A nanobody against a DUF982 domain-containing protein

The starting design is a nanobody (VHH) that sits against a helical surface of its target, a DUF982 domain-containing protein from Phyllobacteriaceae.

Target sequence: MAGEAAVQFSVSVWVRDGEIGVSPISTVEEALAFIKEWPVDKRGPLYFVASNSLESAVSKSIAADEARARFMDFCDEAGVLAEGRIAL

Starting design: QVQLQESGGGLVQAGGSLRLSCAAAGRTSSINYMGWFRQAPGKEREFVGTMSISTGTPYYADSVKGRFIISRDNAKNTVYLQMNSLKPEDTAVYYCAAYVRSLVLGRWIAYWGQGTQVTVSS

Every verdict on binding here comes from a prediction of the interface, so structures and outcomes alike are computed rather than measured. Residues are numbered sequentially along each chain, not by an antibody scheme.

In the binder's CDR3 loop, Tyr99 rests on target Pro45 and Leu46, and Arg101 forms a salt bridge with target Asp76. Trp108, in the same loop, lies across target Leu46, Asp73, Asp76 and Glu77, with a hydrogen bond to Asp76. Tyr33 of CDR1 meets target Leu46, and Thr50 of CDR2 meets target Val49. From the framework, Phe37 and Phe47 lean on target Pro45 and Phe48 respectively, while Tyr60 makes a backbone hydrogen bond to target Asn52. Each variant is compared with the parent sequence, the best design so far, which at first is the starting design.

For this binder, Y99W is predicted to be binding-neutral. In CDR3, tryptophan keeps the tyrosine's contact with target Pro45, loses Leu46 and gains a hydrogen bond to Glu77. The polar gain may offset the nonpolar loss, and the mutation is not kept.

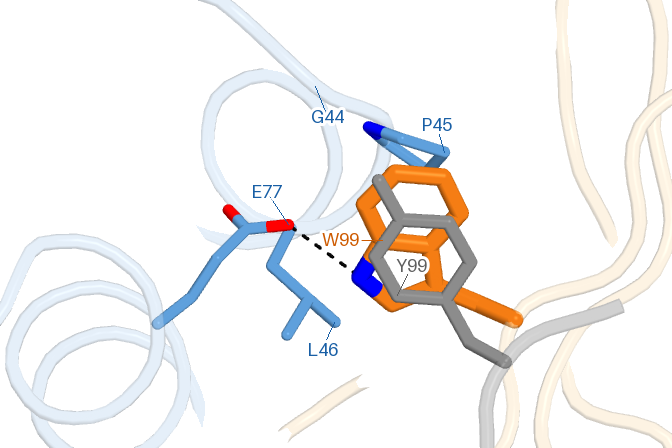
Y99W beside target Pro45, Leu46 and Glu77, with the old side chain in gray, the new one in orange and target residues in blue. In every panel, a dashed line is a polar contact in that particular model; some don't hold up in repeat predictions, and the text doesn't count them.

When the binder is modified by Y59L, its predicted affinity falls. Tyr59 of CDR2 only grazes target Asn52, Ser53 and Arg70, yet the leucine variant cannot be placed reliably on the target. Such light contacts do not explain the loss, and tyrosine stays.

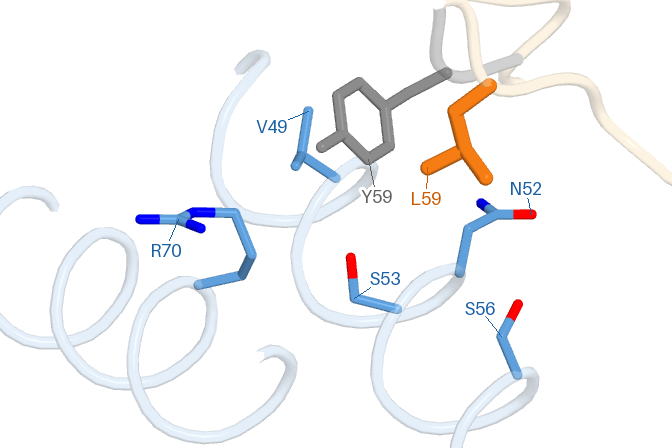
Y59L with target Val49, Asn52, Ser53 and Arg70.

At the same position, the Y59A change leaves the computed affinity about where it was. The binder shifts its pose, and alanine brushes target Val49, Asn52 and Ser53. The aromatic ring seems dispensable in this parent sequence, but removing it brings no advantage, so the mutation is set aside.

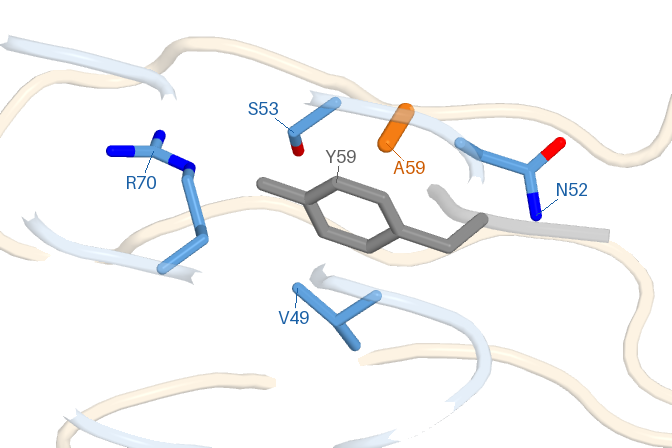
Y59A with target Val49, Asn52, Ser53 and Arg70.

The modelled complex with the binder bearing M34I is likely no tighter or looser than that of the parent sequence. Neither hydrophobic side chain makes lasting contact with the target from this CDR1 position, and methionine is retained.

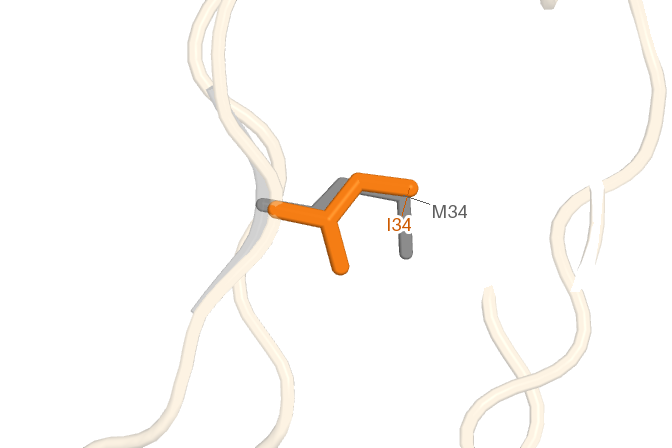
M34I, with no target residue near enough to be drawn.

Adding Y59R to the binder is expected to make binding weaker. The tyrosine's light contacts give way to a complex with no dependable pose. A positive charge near target Arg70 could be unfavorable, although charge cannot account for the similar result with leucine. The mutation is dropped.

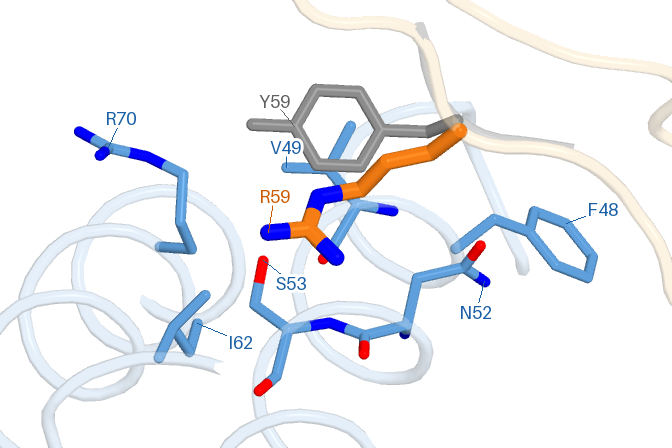
Y59R laid onto the earlier design's pose, with target Val49, Asn52, Ser53 and Arg70.

For this binder, Y99L together with R101Y is predicted to hinder binding. The pair removes both the ring that rests on target Pro45 and Leu46 and the charge that pairs with target Asp76, and no reliable pose results. Either CDR3 mutation could be responsible, and neither is kept.

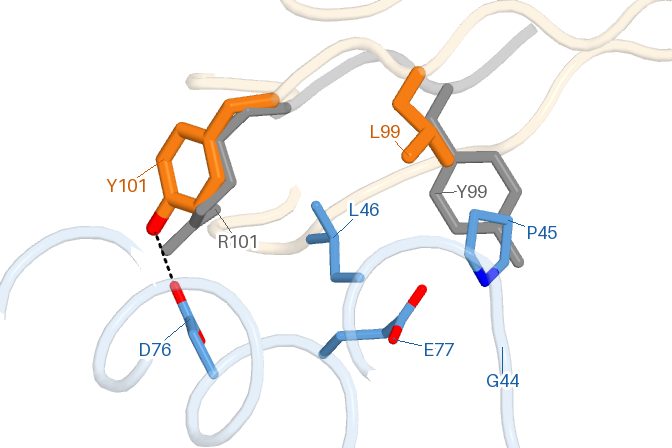
Y99L and R101Y with target Pro45, Leu46, Asp76 and Glu77.

With the binder modified by S102D, its predicted affinity holds steady. Although this CDR3 position adjoins the salt-bridging Arg101, neither serine nor aspartate engages the target consistently. The parent sequence stands.

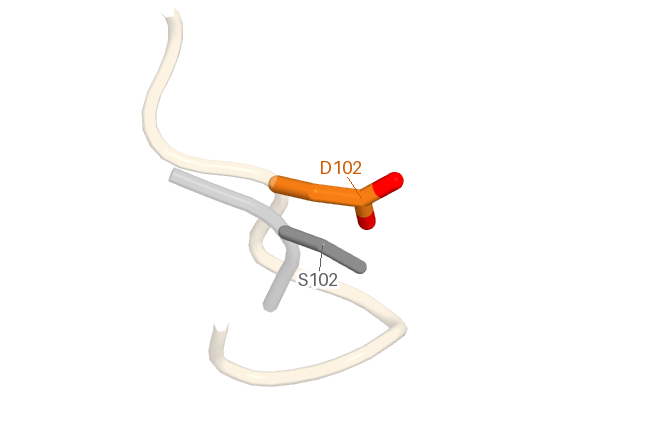
S102D, with no target residue within drawing distance.

Within the binder, the T50R change decreases the computed affinity. Threonine in CDR2 sits against target Val49, whereas the arginine variant finds no convincing placement. A long, charged side chain probably fits poorly against this nonpolar spot, and it is not adopted.

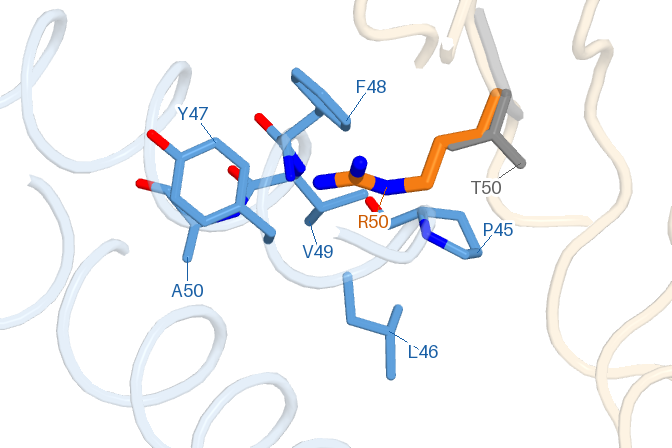
T50R laid onto the earlier design's pose, with target Pro45, Leu46, Phe48 and Val49.

The complex formed with the binder bearing Y33F is predicted to be about as tight as with the parent sequence. Without its hydroxyl, the CDR1 ring still meets target Leu46 and also reaches Val49 and Arg70. The broader contact brings no clear gain, which suggests that either ring serves at this stage. Tyrosine remains.

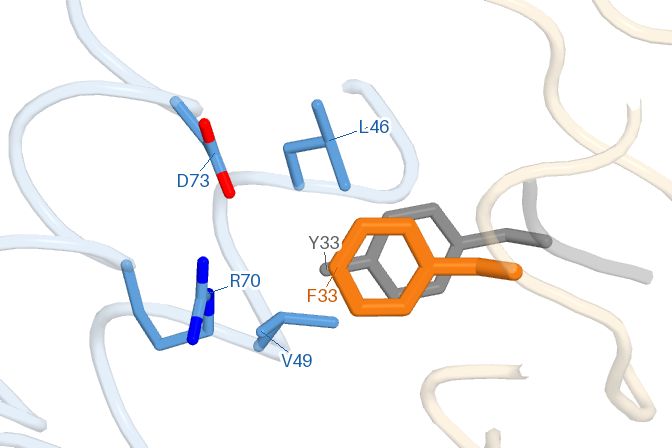
Y33F with target Leu46, Val49, Arg70 and Asp73.

Adding S29D and N32D to the binder is expected to make little difference to binding. Neither CDR1 position holds a contact with the target before or after, so the new negative charges have no evident partner. They are not carried forward.

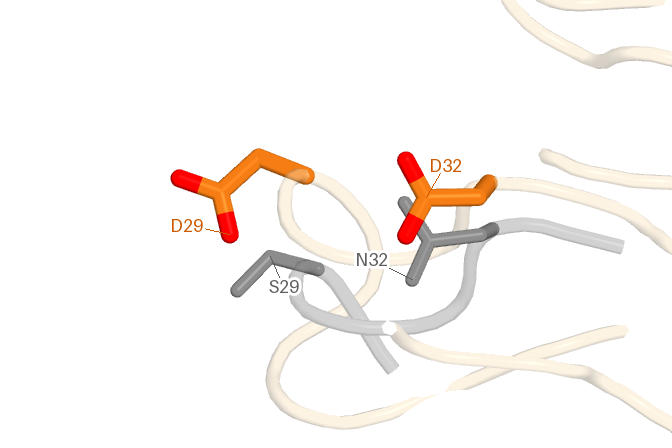
S29D and N32D, with no target residue close enough to appear.

For this binder, T50L combined with G106Y is predicted to help binding. Leucine keeps the threonine's contact with target Val49 and extends to Pro45, a nonpolar pair suited to an aliphatic side chain. In CDR3, Gly106 skims target Asp76, while its tyrosine replacement makes no persistent contact. The pose also shifts, and binder Tyr59 settles against target Ser53. The contacts point toward leucine as the source of the gain, but the two mutations are not tested separately. Both enter the parent sequence.

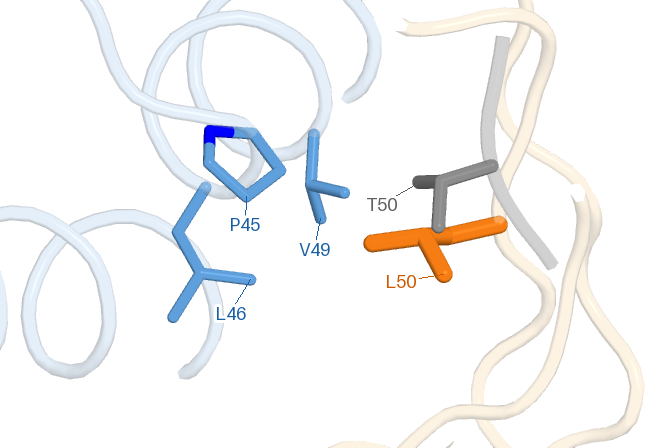
T50L with target Pro45, Leu46 and Val49.

When this new parent sequence is modified by Y59E, its predicted affinity falls. Binder Tyr59 now lies against target Val49, Asn52, Ser53 and Arg70, and with glutamate there the pose becomes uncertain. A nearby arginine on the target is apparently not enough to make an acid favorable, and the mutation is discarded.

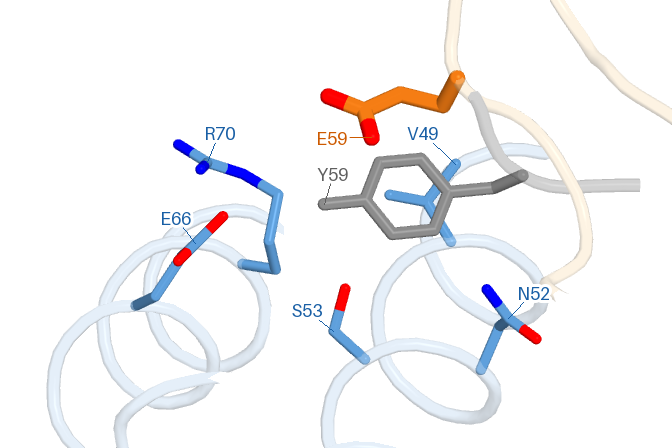
Y59E with target Val49, Asn52, Ser53, Glu66 and Arg70.

Within the binder, the paired T55S and Y59D changes do not appreciably alter the computed affinity. Aspartate keeps contact with target Val49 and Asn52 but gives up Ser53 and Arg70. Also in CDR2, Ser55 forms a hydrogen bond to target Glu66 where threonine had no regular partner, and binder Tyr33 gains contact with target Asp73. These gains may balance the losses, though the pairing hides what aspartate does alone. Neither mutation is kept.

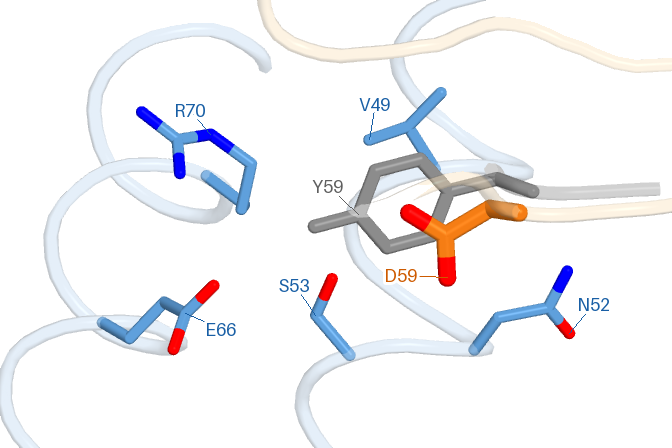
Y59D with target Val49, Asn52, Ser53, Glu66 and Arg70.

The modelled complex with the binder bearing Y59P is likely looser than that of the parent sequence. The tyrosine's packing is removed, and no trustworthy pose emerges. Proline restricts the backbone and might disturb the hydrogen bond from neighboring binder Tyr60 to target Asn52. Tyrosine again stays.

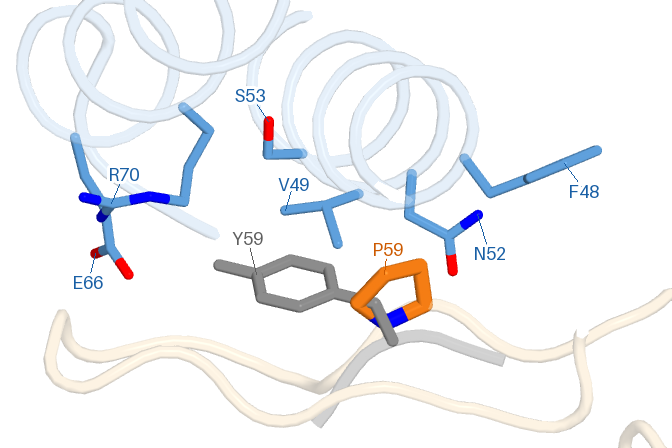
Y59P laid onto the earlier design's pose, with target Val49, Asn52, Ser53 and Arg70.

Adding S52L to the binder is expected to make binding tighter. Serine at this CDR2 position has no stable contact, whereas leucine reaches target Arg70. Arginine offers a stretch of hydrocarbon as well as a charge, and the larger nonpolar side chain plausibly makes use of it. S52L joins the parent sequence.

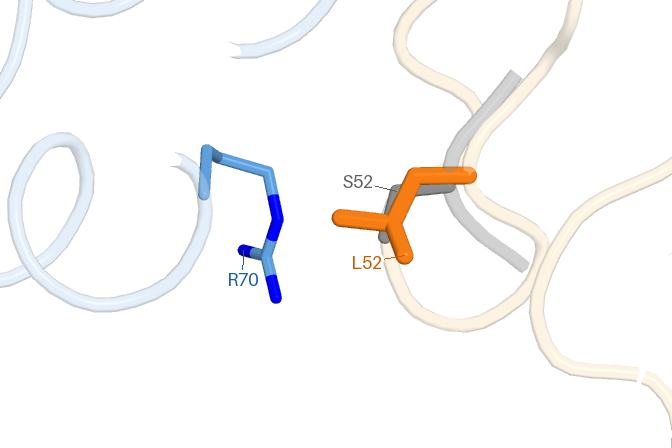
S52L with target Arg70.

For this binder, A110M is predicted to help binding greatly. Alanine in CDR3 makes no sustained contact, but methionine lies against target Pro45. Its long, flexible side chain probably fills out the nonpolar packing around the proline ring, alongside binder Phe37 and Tyr99. The mutation is carried forward.

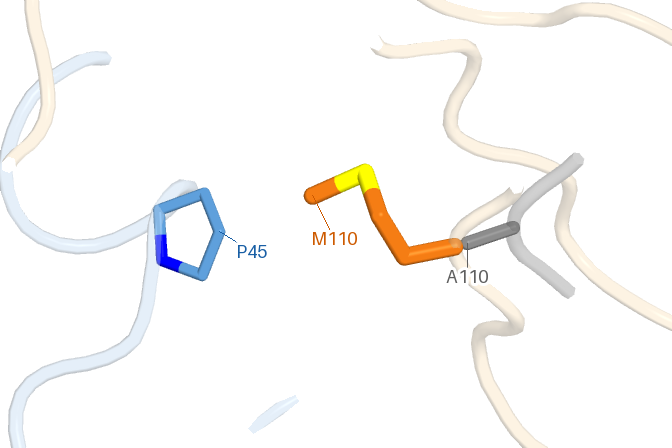
A110M with target Pro45.

When the binder is modified by Y33R, its predicted affinity falls steeply. In the current parent sequence, Tyr33 rests on target Leu46, Val49 and Asp73 and forms hydrogen bonds to Arg70 and Asp73. With arginine, the binder takes a different pose in which this residue meets only target Pro45. A flexible cation apparently cannot replace an aromatic ring here, and the mutation is rejected.

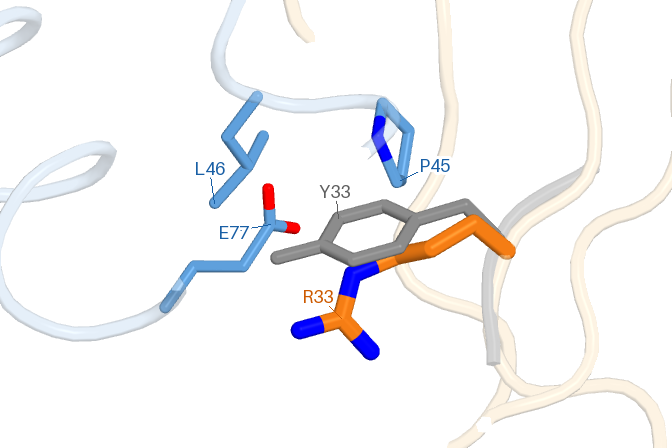
Y33R, with the old binder laid onto the new pose, near target Pro45, Leu46 and Glu77.

Within the binder, the L50N change decreases the computed affinity. Leucine presses against target Val49, while asparagine only brushes Pro45 and Val49. A new contact between binder Phe47 and target Pro45 does not make up the difference. As the two side chains are similar in size, the result suggests that nonpolar character matters at this position. Leucine is retained.

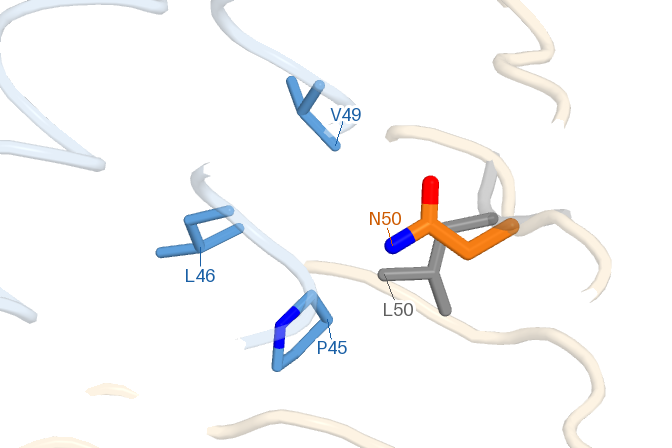
L50N with target Pro45, Leu46 and Val49.

The best design of the series carries T50L, S52L, G106Y and A110M. It is predicted to bind far better than the starting design, and its interface is modelled with confidence.

Final design: QVQLQESGGGLVQAGGSLRLSCAAAGRTSSINYMGWFRQAPGKEREFVGLMLISTGTPYYADSVKGRFIISRDNAKNTVYLQMNSLKPEDTAVYYCAAYVRSLVLYRWIMYWGQGTQVTVSS

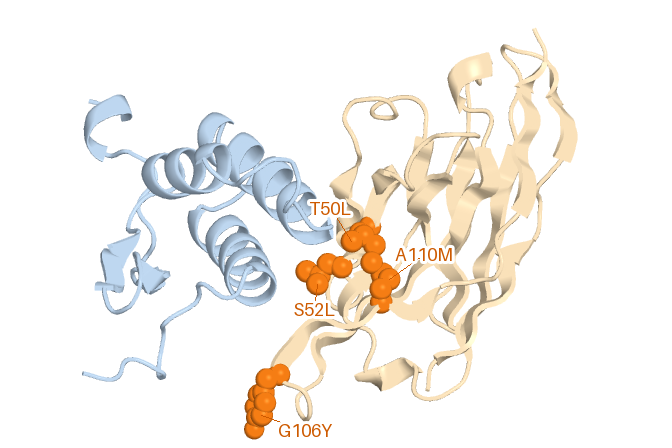
The whole final complex, with the target in pale blue, the binder in pale orange and the side chains that differ from the start as orange spheres.

Against this target, the predictions favor nonpolar cover for the helical patch of Pro45, Leu46, Phe48 and Val49. The binder supplies aromatic rings at positions 33, 37, 47, 99 and 108, with leucine at 50 and methionine at 110. The clearest individual gains come from replacing small, unengaged residues with longer hydrophobic ones, as Met110 reaches target Pro45 and Leu52 reaches target Arg70. Tyr106 is carried along without an evident role at the interface.

The favored design also provides partners for the target's polar groups. Binder Arg101 supplies a positive charge and Trp108 a hydrogen bond for target Asp76. Binder Tyr99 bonds to target Glu77, Tyr33 to target Arg70 and Asp73, and Tyr60 through a backbone hydrogen bond to target Asn52. In the starting design, phenylalanine at 33 or tryptophan at 99 is tolerated without benefit, as are the mutations away from the interface at 29, 32, 34 and 102.

The predictions disfavor arginine at binder position 33, arginine or asparagine at 50, and the joint replacement of Tyr99 and Arg101 by leucine and tyrosine. Position 59 follows no simple rule of size or charge. Alanine is tolerated there, as is aspartate alongside T55S, but leucine, arginine, glutamate and proline all weaken predicted binding, so tyrosine is best left in place.